Scientist: The target is a DUF1318 domain-containing protein from Enterobacterales, possibly just one domain of it, and the binder is a nanobody.

Target sequence: MSTLFKAGKFRTGVAALTLMVSSSAFALTLDEAKQQGLAGETFSGYIAPVESAASRDDVKKLVKEINVARSQKYSELAQGNRMKADEVAKIAGQKLVTRAAKGEYVLGINGQWLKK

Starting nanobody: EVQLVESGGGVVQPGRSLRLSCAASGFTFDPLAMHWVRQAPGKGLEWIGNIFLLGTIYYNPSLKSLVTISRDDSTNTLYLQMNSLRAEDTAIYYCARVDLYIDSSGLDMHATESWGKGTLVTVSS

Predicted starting complex, target first:
């Protein structure tokens, strides 16, 4: 039976992304990318580069790093809830798109970028 | 806080049908999943099935022919329809809700569980 029925198992893994990596002082952050309209949330649960920024190497690197980390978290949660990781990701995507701040871009269901 | 209240239990004769309800209240917006679980006297918990936020339903294969899970989003109510009840279906029936919490970065996330107090179903023969 799943971990759902074991008392005290509500705390899921601590594999915090905080990667032991030391960040570069000039690395693009997710907050910066969202504020500058370079990347945004999608309903899939993964971020994507906004079209005009898709060729930038710093944007590509950020998108890959965030999405790899999210994919690992989605898999961890999926195991605990009898669910495929893609289903967890879609639910997270709905929350992240809904909560995007005013001025940030999100990719709509129709495939068009929308500025919140 | 999330509160879950099961209802619809009681004494029923074998062969009859029964619909249980789980009313959700408190301020939460979109759960990851809701579950039905039962515990027969002297036994462990038995998972019945669940429904996810986006509508996918999974059942315990041993119970699939006997139960139907549904949800009314306008009233935040989860239902369990049970048919052809047998003495072995006597149990306390619980609903449980799993919520996803996720920060704005999408990197700090966890799930939490909320359980109702259960409703007793007695199938007497």
């Amino acid at each position: 039976m799943s971990t759902l029925f074991k008392a005290g198992k509500f705390r899921t893994g601590v594999a915090a992304l905080t990667l032991m990596v030391s960040s570069s002082a000039f690395a693009l952050t997710l907050d910066e990318a969202k504020q500058q309209g370079l990347a945004g949330e999608t309903f899939s649960g993964y971020i994507a580069p906004v079209e005009s920024a898709a060729s930038r190497d710093d944007v590509k690197k950020l998108v890959k790093e965030i999405n790899v980390a999210r994919s690992q978290k989605y898999s961890e949660l999926a195991q605990g809830n009898r669910m495929k990781a893609d289903e967890v990701a879609k639910i997270a995507g709905q929350k992240l798109v809904t909560r995007a701040a005013k001025g940030e871009y999100v990719l709509g269901i129709n495939g068009q970028w929308l500025k919140k | 806080e999330v509160q879950l209240v099961e209802s619809g239990g009681g004494v029923v004769q074998p062969g009859r049908s029964l619909r249980l309800s789980c009313a959700a209240s408190g301020f939460t917006f979109d759960p990851l999943a809701m579950h039905w679980v039962r515990q027969a006297p002297g036994k462990g918990l038995e998972w019945i099935g669940n429904i996810f936020l986006l509508g996918t339903i999974y059942y315990n294969p041993s119970l699939k022919s006997l139960v139907t899970i549904s949800r009314d989003d306008s009233t935040n109510t989860l239902y369990l329809q049970m048919n052809s009840l047998r003495a072995e279906d006597t149990a306390i029936y619980y609903c449980a809700r799993v919520d996803l919490y996720i920060d704005s970065s999408g990197l700090d996330m966890h799930a939490t569980e909320s359980w109702g107090k259960g409703t007793l179903v007695t199938v007497s023969s």

Where is the site?

Colleague: It is mostly helical, including target Arg70 to Leu77 and Glu87 to Arg99, with a loop at Arg82 to Lys84. Numbering is sequential along each chain and follows no antibody scheme. Nothing here is measured; structures and outcomes alike are computed predictions.

Scientist: In the binder's CDR3, Ser105 makes a backbone hydrogen bond to target Arg70. Could Ser105→Tyr boost binding?

Colleague: No, predicted binding stays about level, so serine stays. Tyrosine keeps that bond and lies against target Leu30 and Asp31, but the pose shifts and binder Ser104 loses its backbone bond to target Lys34. Gains and losses may cancel.

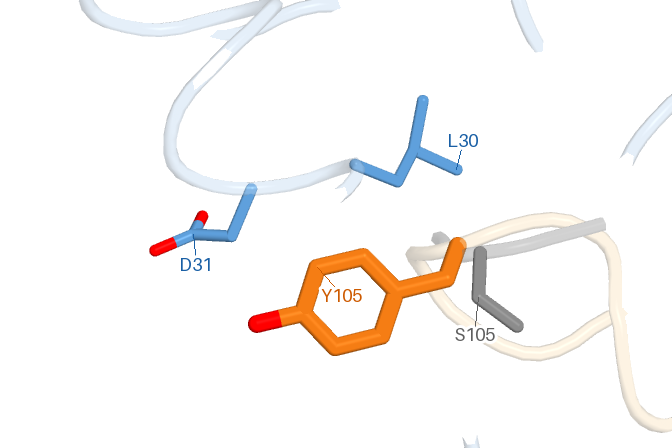
Ser105→Tyr near target Leu30 and Asp31, with the old side chain gray, the new one orange and target residues blue. In every panel, a dashed line is a polar contact in that particular model; the text goes by what most predictions agree on, which may be fewer bonds.

Scientist: His35 in CDR1 has no steady contact, while Leu54 in CDR2 touches target Lys90. Does His35→Leu + Leu54→Phe lose or gain affinity?

Colleague: Neither, by prediction, and the pair is dropped. Leu35 also finds no steady partner, and Phe54 meets target Ile91 instead, perhaps an even trade.

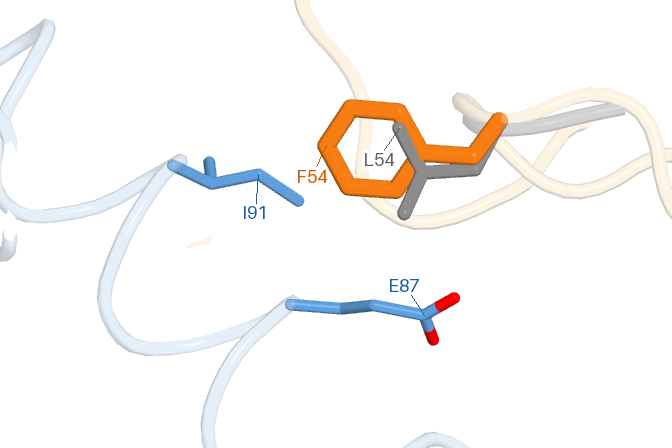
Leu54→Phe near target Glu87 and Ile91, with the old binder laid onto the new pose.

Scientist: Tyr58 in CDR2 grazes target Arg82 and Glu87, and Gly106 in CDR3 grazes target Arg70 and Leu96. How would you classify Tyr58→Arg + Gly106→Ala?

Colleague: As predicted to enhance affinity, making it the best design so far. The pose shifts, and Arg58 forms a salt bridge with target Glu87 while resting against Lys84 despite their like charges. Ala106 makes only faint contacts. The bridge is a plausible cause, but neither edit is tested alone.

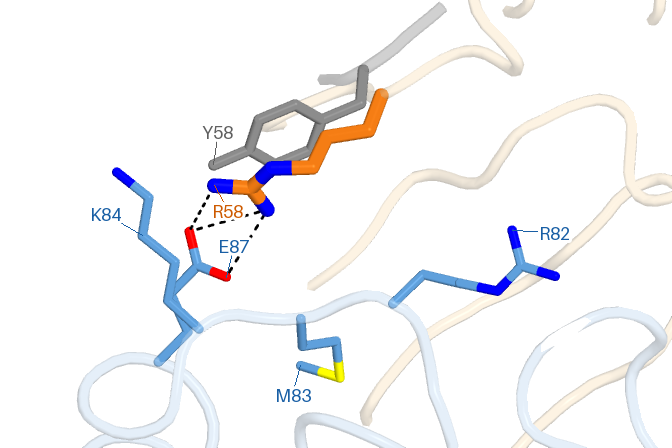
Tyr58→Arg beside target Arg82, Met83, Lys84 and Glu87.

Scientist: Glu113 in CDR3 has no steady target partner. Could Glu113→Arg strengthen binding?

Colleague: No, binding is expected to stay level, and glutamate remains. Arginine adds a hydrogen bond to target Asn81, which may only repay the cost of ordering a flexible side chain.

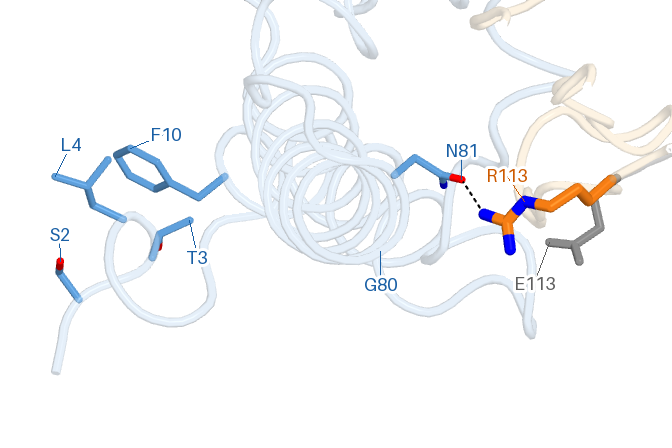
Glu113→Arg with target residues including Gly80 and Asn81.

Scientist: Binder Ala106 skims target Leu30, Lys34, Glu41, Arg70, Leu96 and Arg99. Met109, also in CDR3, sits against target Arg70, Lys73 and Tyr74, with a backbone bond to Lys73. Does Ala106→Lys + Met109→Trp gain or lose affinity?

Colleague: It loses a great deal of predicted affinity and is discarded. Lys106 has no steady contact, and Trp109 reaches target Leu96 but loses the backbone bond. The pose shifts, weakening CDR3's hold on target Arg99. Crowding by either larger residue could be responsible.

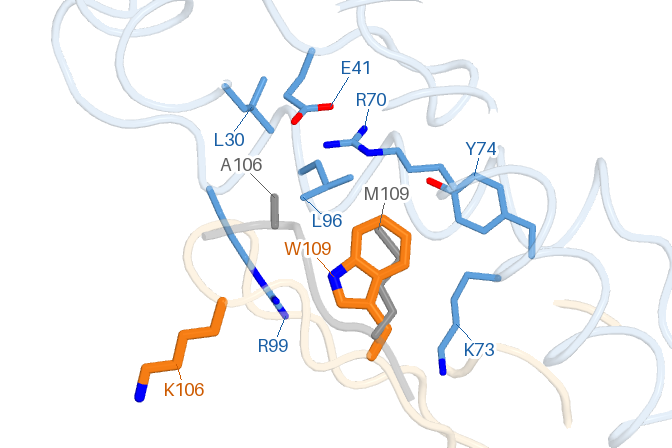
Ala106→Lys + Met109→Trp amid target Leu30, Arg70, Lys73, Tyr74, Leu96 and Arg99.

Scientist: Starting from that same lightly touching alanine, how would you classify Ala106→Gln?

Colleague: Affinity-reducing in the prediction, so alanine stays. Glutamine hydrogen-bonds to target Lys34 and contacts Leu96, yet binder Asn50 loses its bond to the backbone of target Arg82. A long side chain here may disturb how the rest of the binder sits.

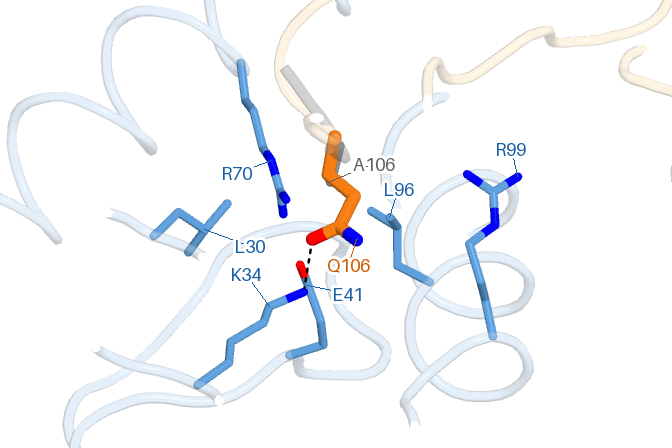
Ala106→Gln among target Leu30, Lys34, Glu41, Arg70, Leu96 and Arg99.

Scientist: Binder Arg58 pairs with target Glu87 and touches Lys84, while Asp103 in CDR3 bonds through its backbone to target Arg99. Could Arg58→Phe + Asp103→Pro boost binding?

Colleague: No, it is predicted to reduce binding, and neither edit is kept. Pro103 retains the backbone bond, but Phe58 only brushes target Arg82. Losing the salt bridge probably hurts, though proline may also strain the loop.

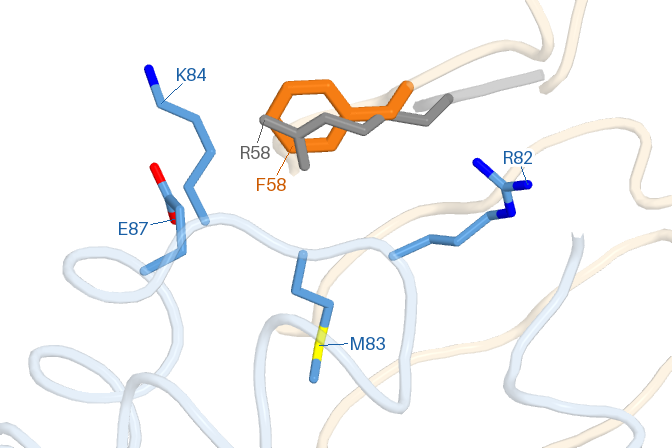
Arg58→Phe beside target Arg82, Met83, Lys84 and Glu87.

Scientist: Leu107 in CDR3 just reaches target Leu30 and Ile66. Does Leu107→Tyr lose or gain affinity against the best design so far?

Colleague: The prediction shows neither gain nor loss, so leucine stays. Tyrosine packs more fully against both residues, suggesting that extra contact here is worth little.

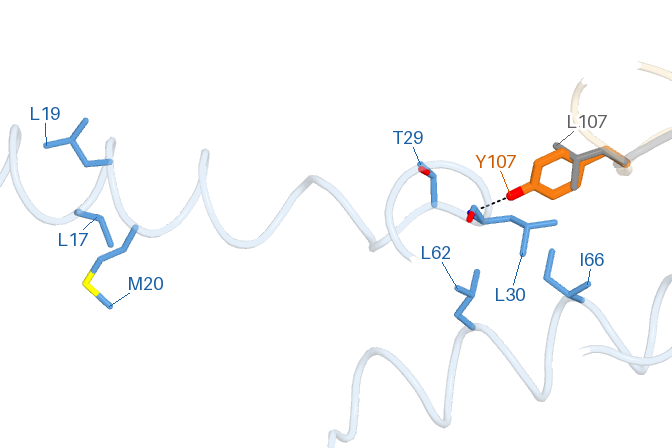
Leu107→Tyr with target residues including Leu30 and Ile66.

Scientist: Phe52 in CDR2 contacts target Met83 and Glu87. Ile102 in CDR3 nestles among target Ala92, Lys95, Leu96 and Arg99, with a backbone bond to Arg99. Classify Phe52→Trp + Ile102→Pro.

Colleague: It is predicted to be strongly affinity-reducing and is rejected. No reliable pose emerges, so there are no new contacts to interpret. Proline might spoil the loop's packing, or tryptophan might not fit.

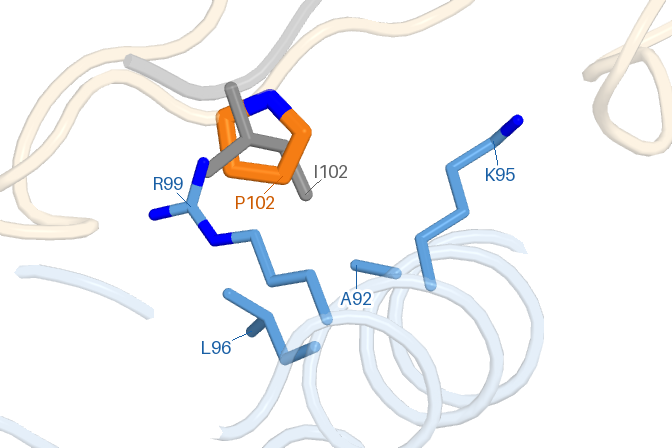
Ile102→Pro with target Ala92, Lys95, Leu96 and Arg99.

Scientist: Binder Met109 still lies against target Arg70, Lys73 and Tyr74. Could Met109→Phe improve binding?

Colleague: Yes, predicted binding improves, and this becomes the best design so far. Phenylalanine keeps those contacts and the backbone bond to target Lys73 while reaching Leu96. Binder His35 also gains a hydrogen bond to target Asn81. The ring probably fills the space between the helices better than flexible methionine.

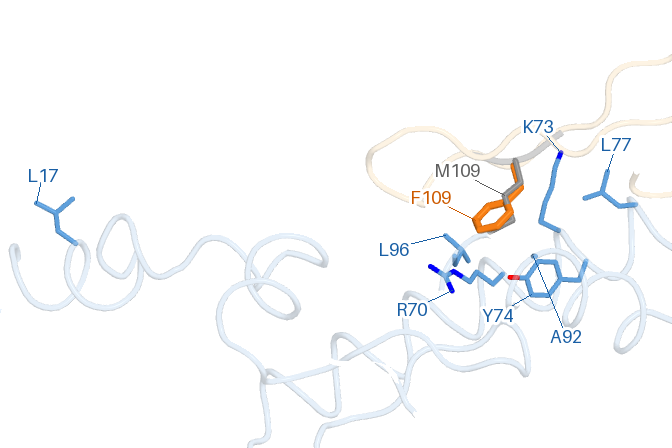
Met109→Phe among target Arg70, Lys73, Tyr74, Leu77, Ala92 and Leu96.

Scientist: With binder Phe109 in that pocket and Leu107 grazing target Leu30 and Ile66, does Leu107→Ile + Phe109→Met gain or lose affinity?

Colleague: It loses predicted affinity and is set aside. Ile107 makes only glancing contacts, Met109 gives up target Leu96, and the pose shifts, with binder His35 losing its bond to target Asn81. That fits a preference for phenylalanine, though isoleucine may contribute.

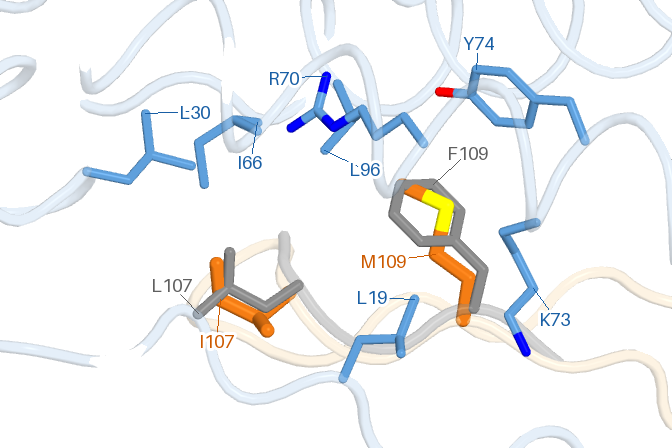
Leu107→Ile + Phe109→Met near target Leu30, Ile66, Tyr74 and Leu96, with the old binder laid onto the new pose.

Scientist: Binder Phe52 rests on target Met83 and Glu87. Is Phe52→Ile affinity-enhancing, affinity-reducing or neutral?

Colleague: Affinity-enhancing, as computed, and it is now the best design so far. Isoleucine keeps both contacts, while binder Leu54 settles onto target Glu87, Lys90 and Ile91. The smaller side chain may let CDR2 sit closer to the helix.

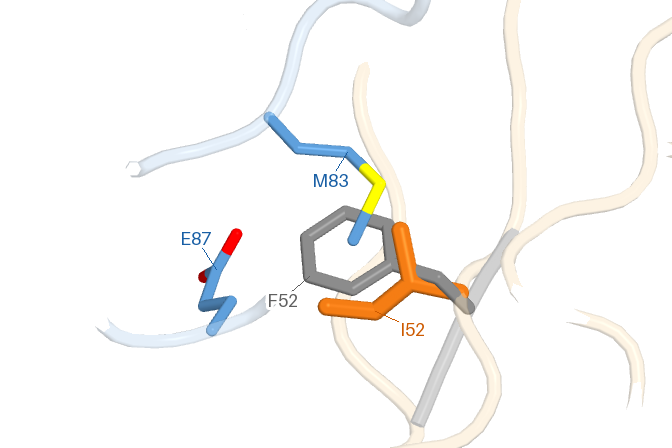
Phe52→Ile beside target Met83 and Glu87, with the old binder laid onto the new pose.

Scientist: In CDR3, Val98 contacts target Asn81, and Leu107 still skims target Leu30 and Ile66. Could Val98→Tyr + Leu107→Trp boost binding?

Colleague: No, predicted binding falls sharply, so both are dropped. Tyr98 still meets target Asn81, and Trp107 lies against target Ile66 and Ala69, but binder Ala106 loses a backbone bond to target Arg70. Added bulk at either position may displace the loop.

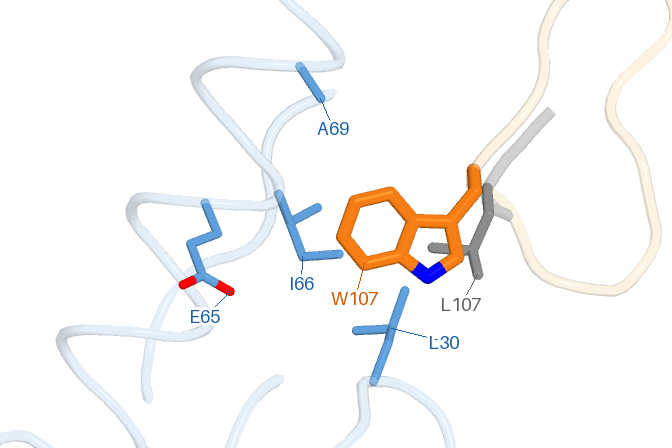
Leu107→Trp near target Leu30, Glu65, Ile66 and Ala69.

Scientist: Asp30 in CDR1 holds target Lys95 through a salt bridge and a backbone bond, while binder Leu107 keeps its faint contacts. Does Asp30→Thr + Leu107→Lys lose or gain affinity?

Colleague: Modelled affinity is about unchanged, and the pair is not adopted. Thr30 simply packs against target Lys95, Lys107 touches target Ile66, and binder Leu100 loses contact with target Lys95. This salt bridge may be dispensable, unless the other edit compensates.

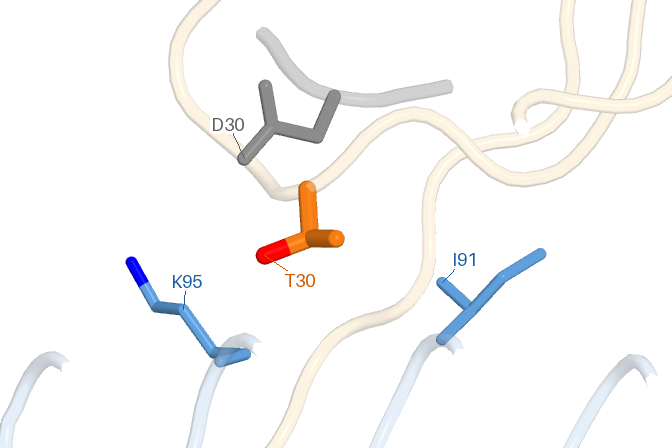
Asp30→Thr beside target Ile91 and Lys95.

Scientist: Binder Phe109 contacts target Arg70, Lys73, Tyr74 and Leu96, whereas binder Glu113 has no steady partner. How would you classify Phe109→Trp + Glu113→Lys?

Colleague: As predicted to reduce affinity, so neither is kept. Trp109 adds target Ala92, and Lys113 brushes target Asn81. However, binder Leu100 and Ile102 both come off target Lys95, and binder Ala106 loses its bond to target Arg70. Tryptophan may wedge the loop away, although it is never tested alone.

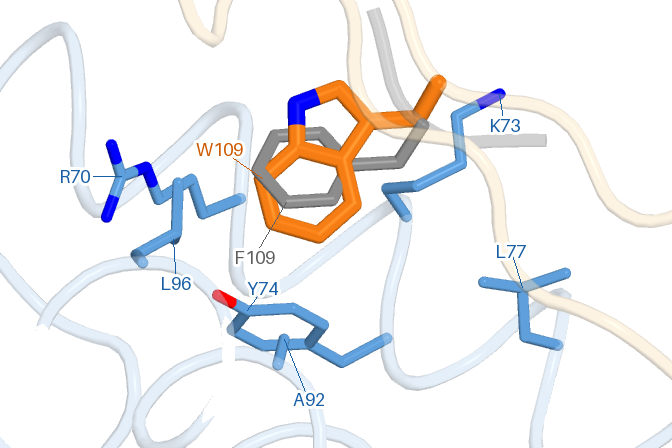
Phe109→Trp among target Arg70, Lys73, Tyr74, Leu77, Ala92 and Leu96.

Scientist: Which design is best overall?

Colleague: The one carrying Phe52→Ile + Tyr58→Arg + Gly106→Ala + Met109→Phe. It is predicted to bind far better than the start, with a confidently modelled interface.

Final sequence: EVQLVESGGGVVQPGRSLRLSCAASGFTFDPLAMHWVRQAPGKGLEWIGNIILLGTIRYNPSLKSLVTISRDDSTNTLYLQMNSLRAEDTAIYYCARVDLYIDSSALDFHATESWGKGTLVTVSS

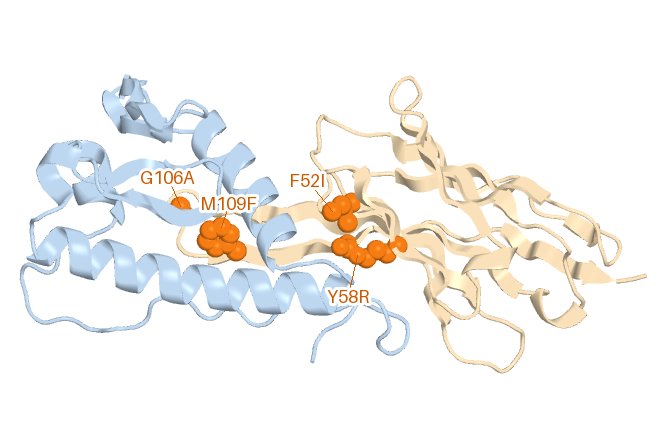
The final complex, with the target pale blue, the binder pale orange and side chains that differ from the start as orange spheres.

Scientist: What does this target want from a binder?

Colleague: The predictions favor snug hydrophobic packing along its helices. In CDR3, that means phenylalanine at 109 against target Arg70, Lys73, Tyr74 and Leu96, with aliphatic Leu100 and Ile102 over target Ala92 and Lys95. Backbone bonds tie binder positions 102 and 103 to target Arg99, and a small residue at 106 to target Arg70.

In CDR2, they favor a compact isoleucine at 52, with Leu53 and Leu54 on target Ile91, and probably arginine at 58 to pair with target Glu87. Around target Asn81 to Met83, binder Leu32 and Trp47 supply packing, and His35 and Asn50 supply hydrogen bonds.

They disfavor long side chains at 106. Tryptophan at 52, 107 or 109, tyrosine at 98, phenylalanine at 58 and proline at 102 or 103 also warrant caution, though each appears only alongside another edit. Extra contacts at 105, 107 or 113 bring no clear predicted gain, so preserving the existing fit seems to matter more than touching more surface.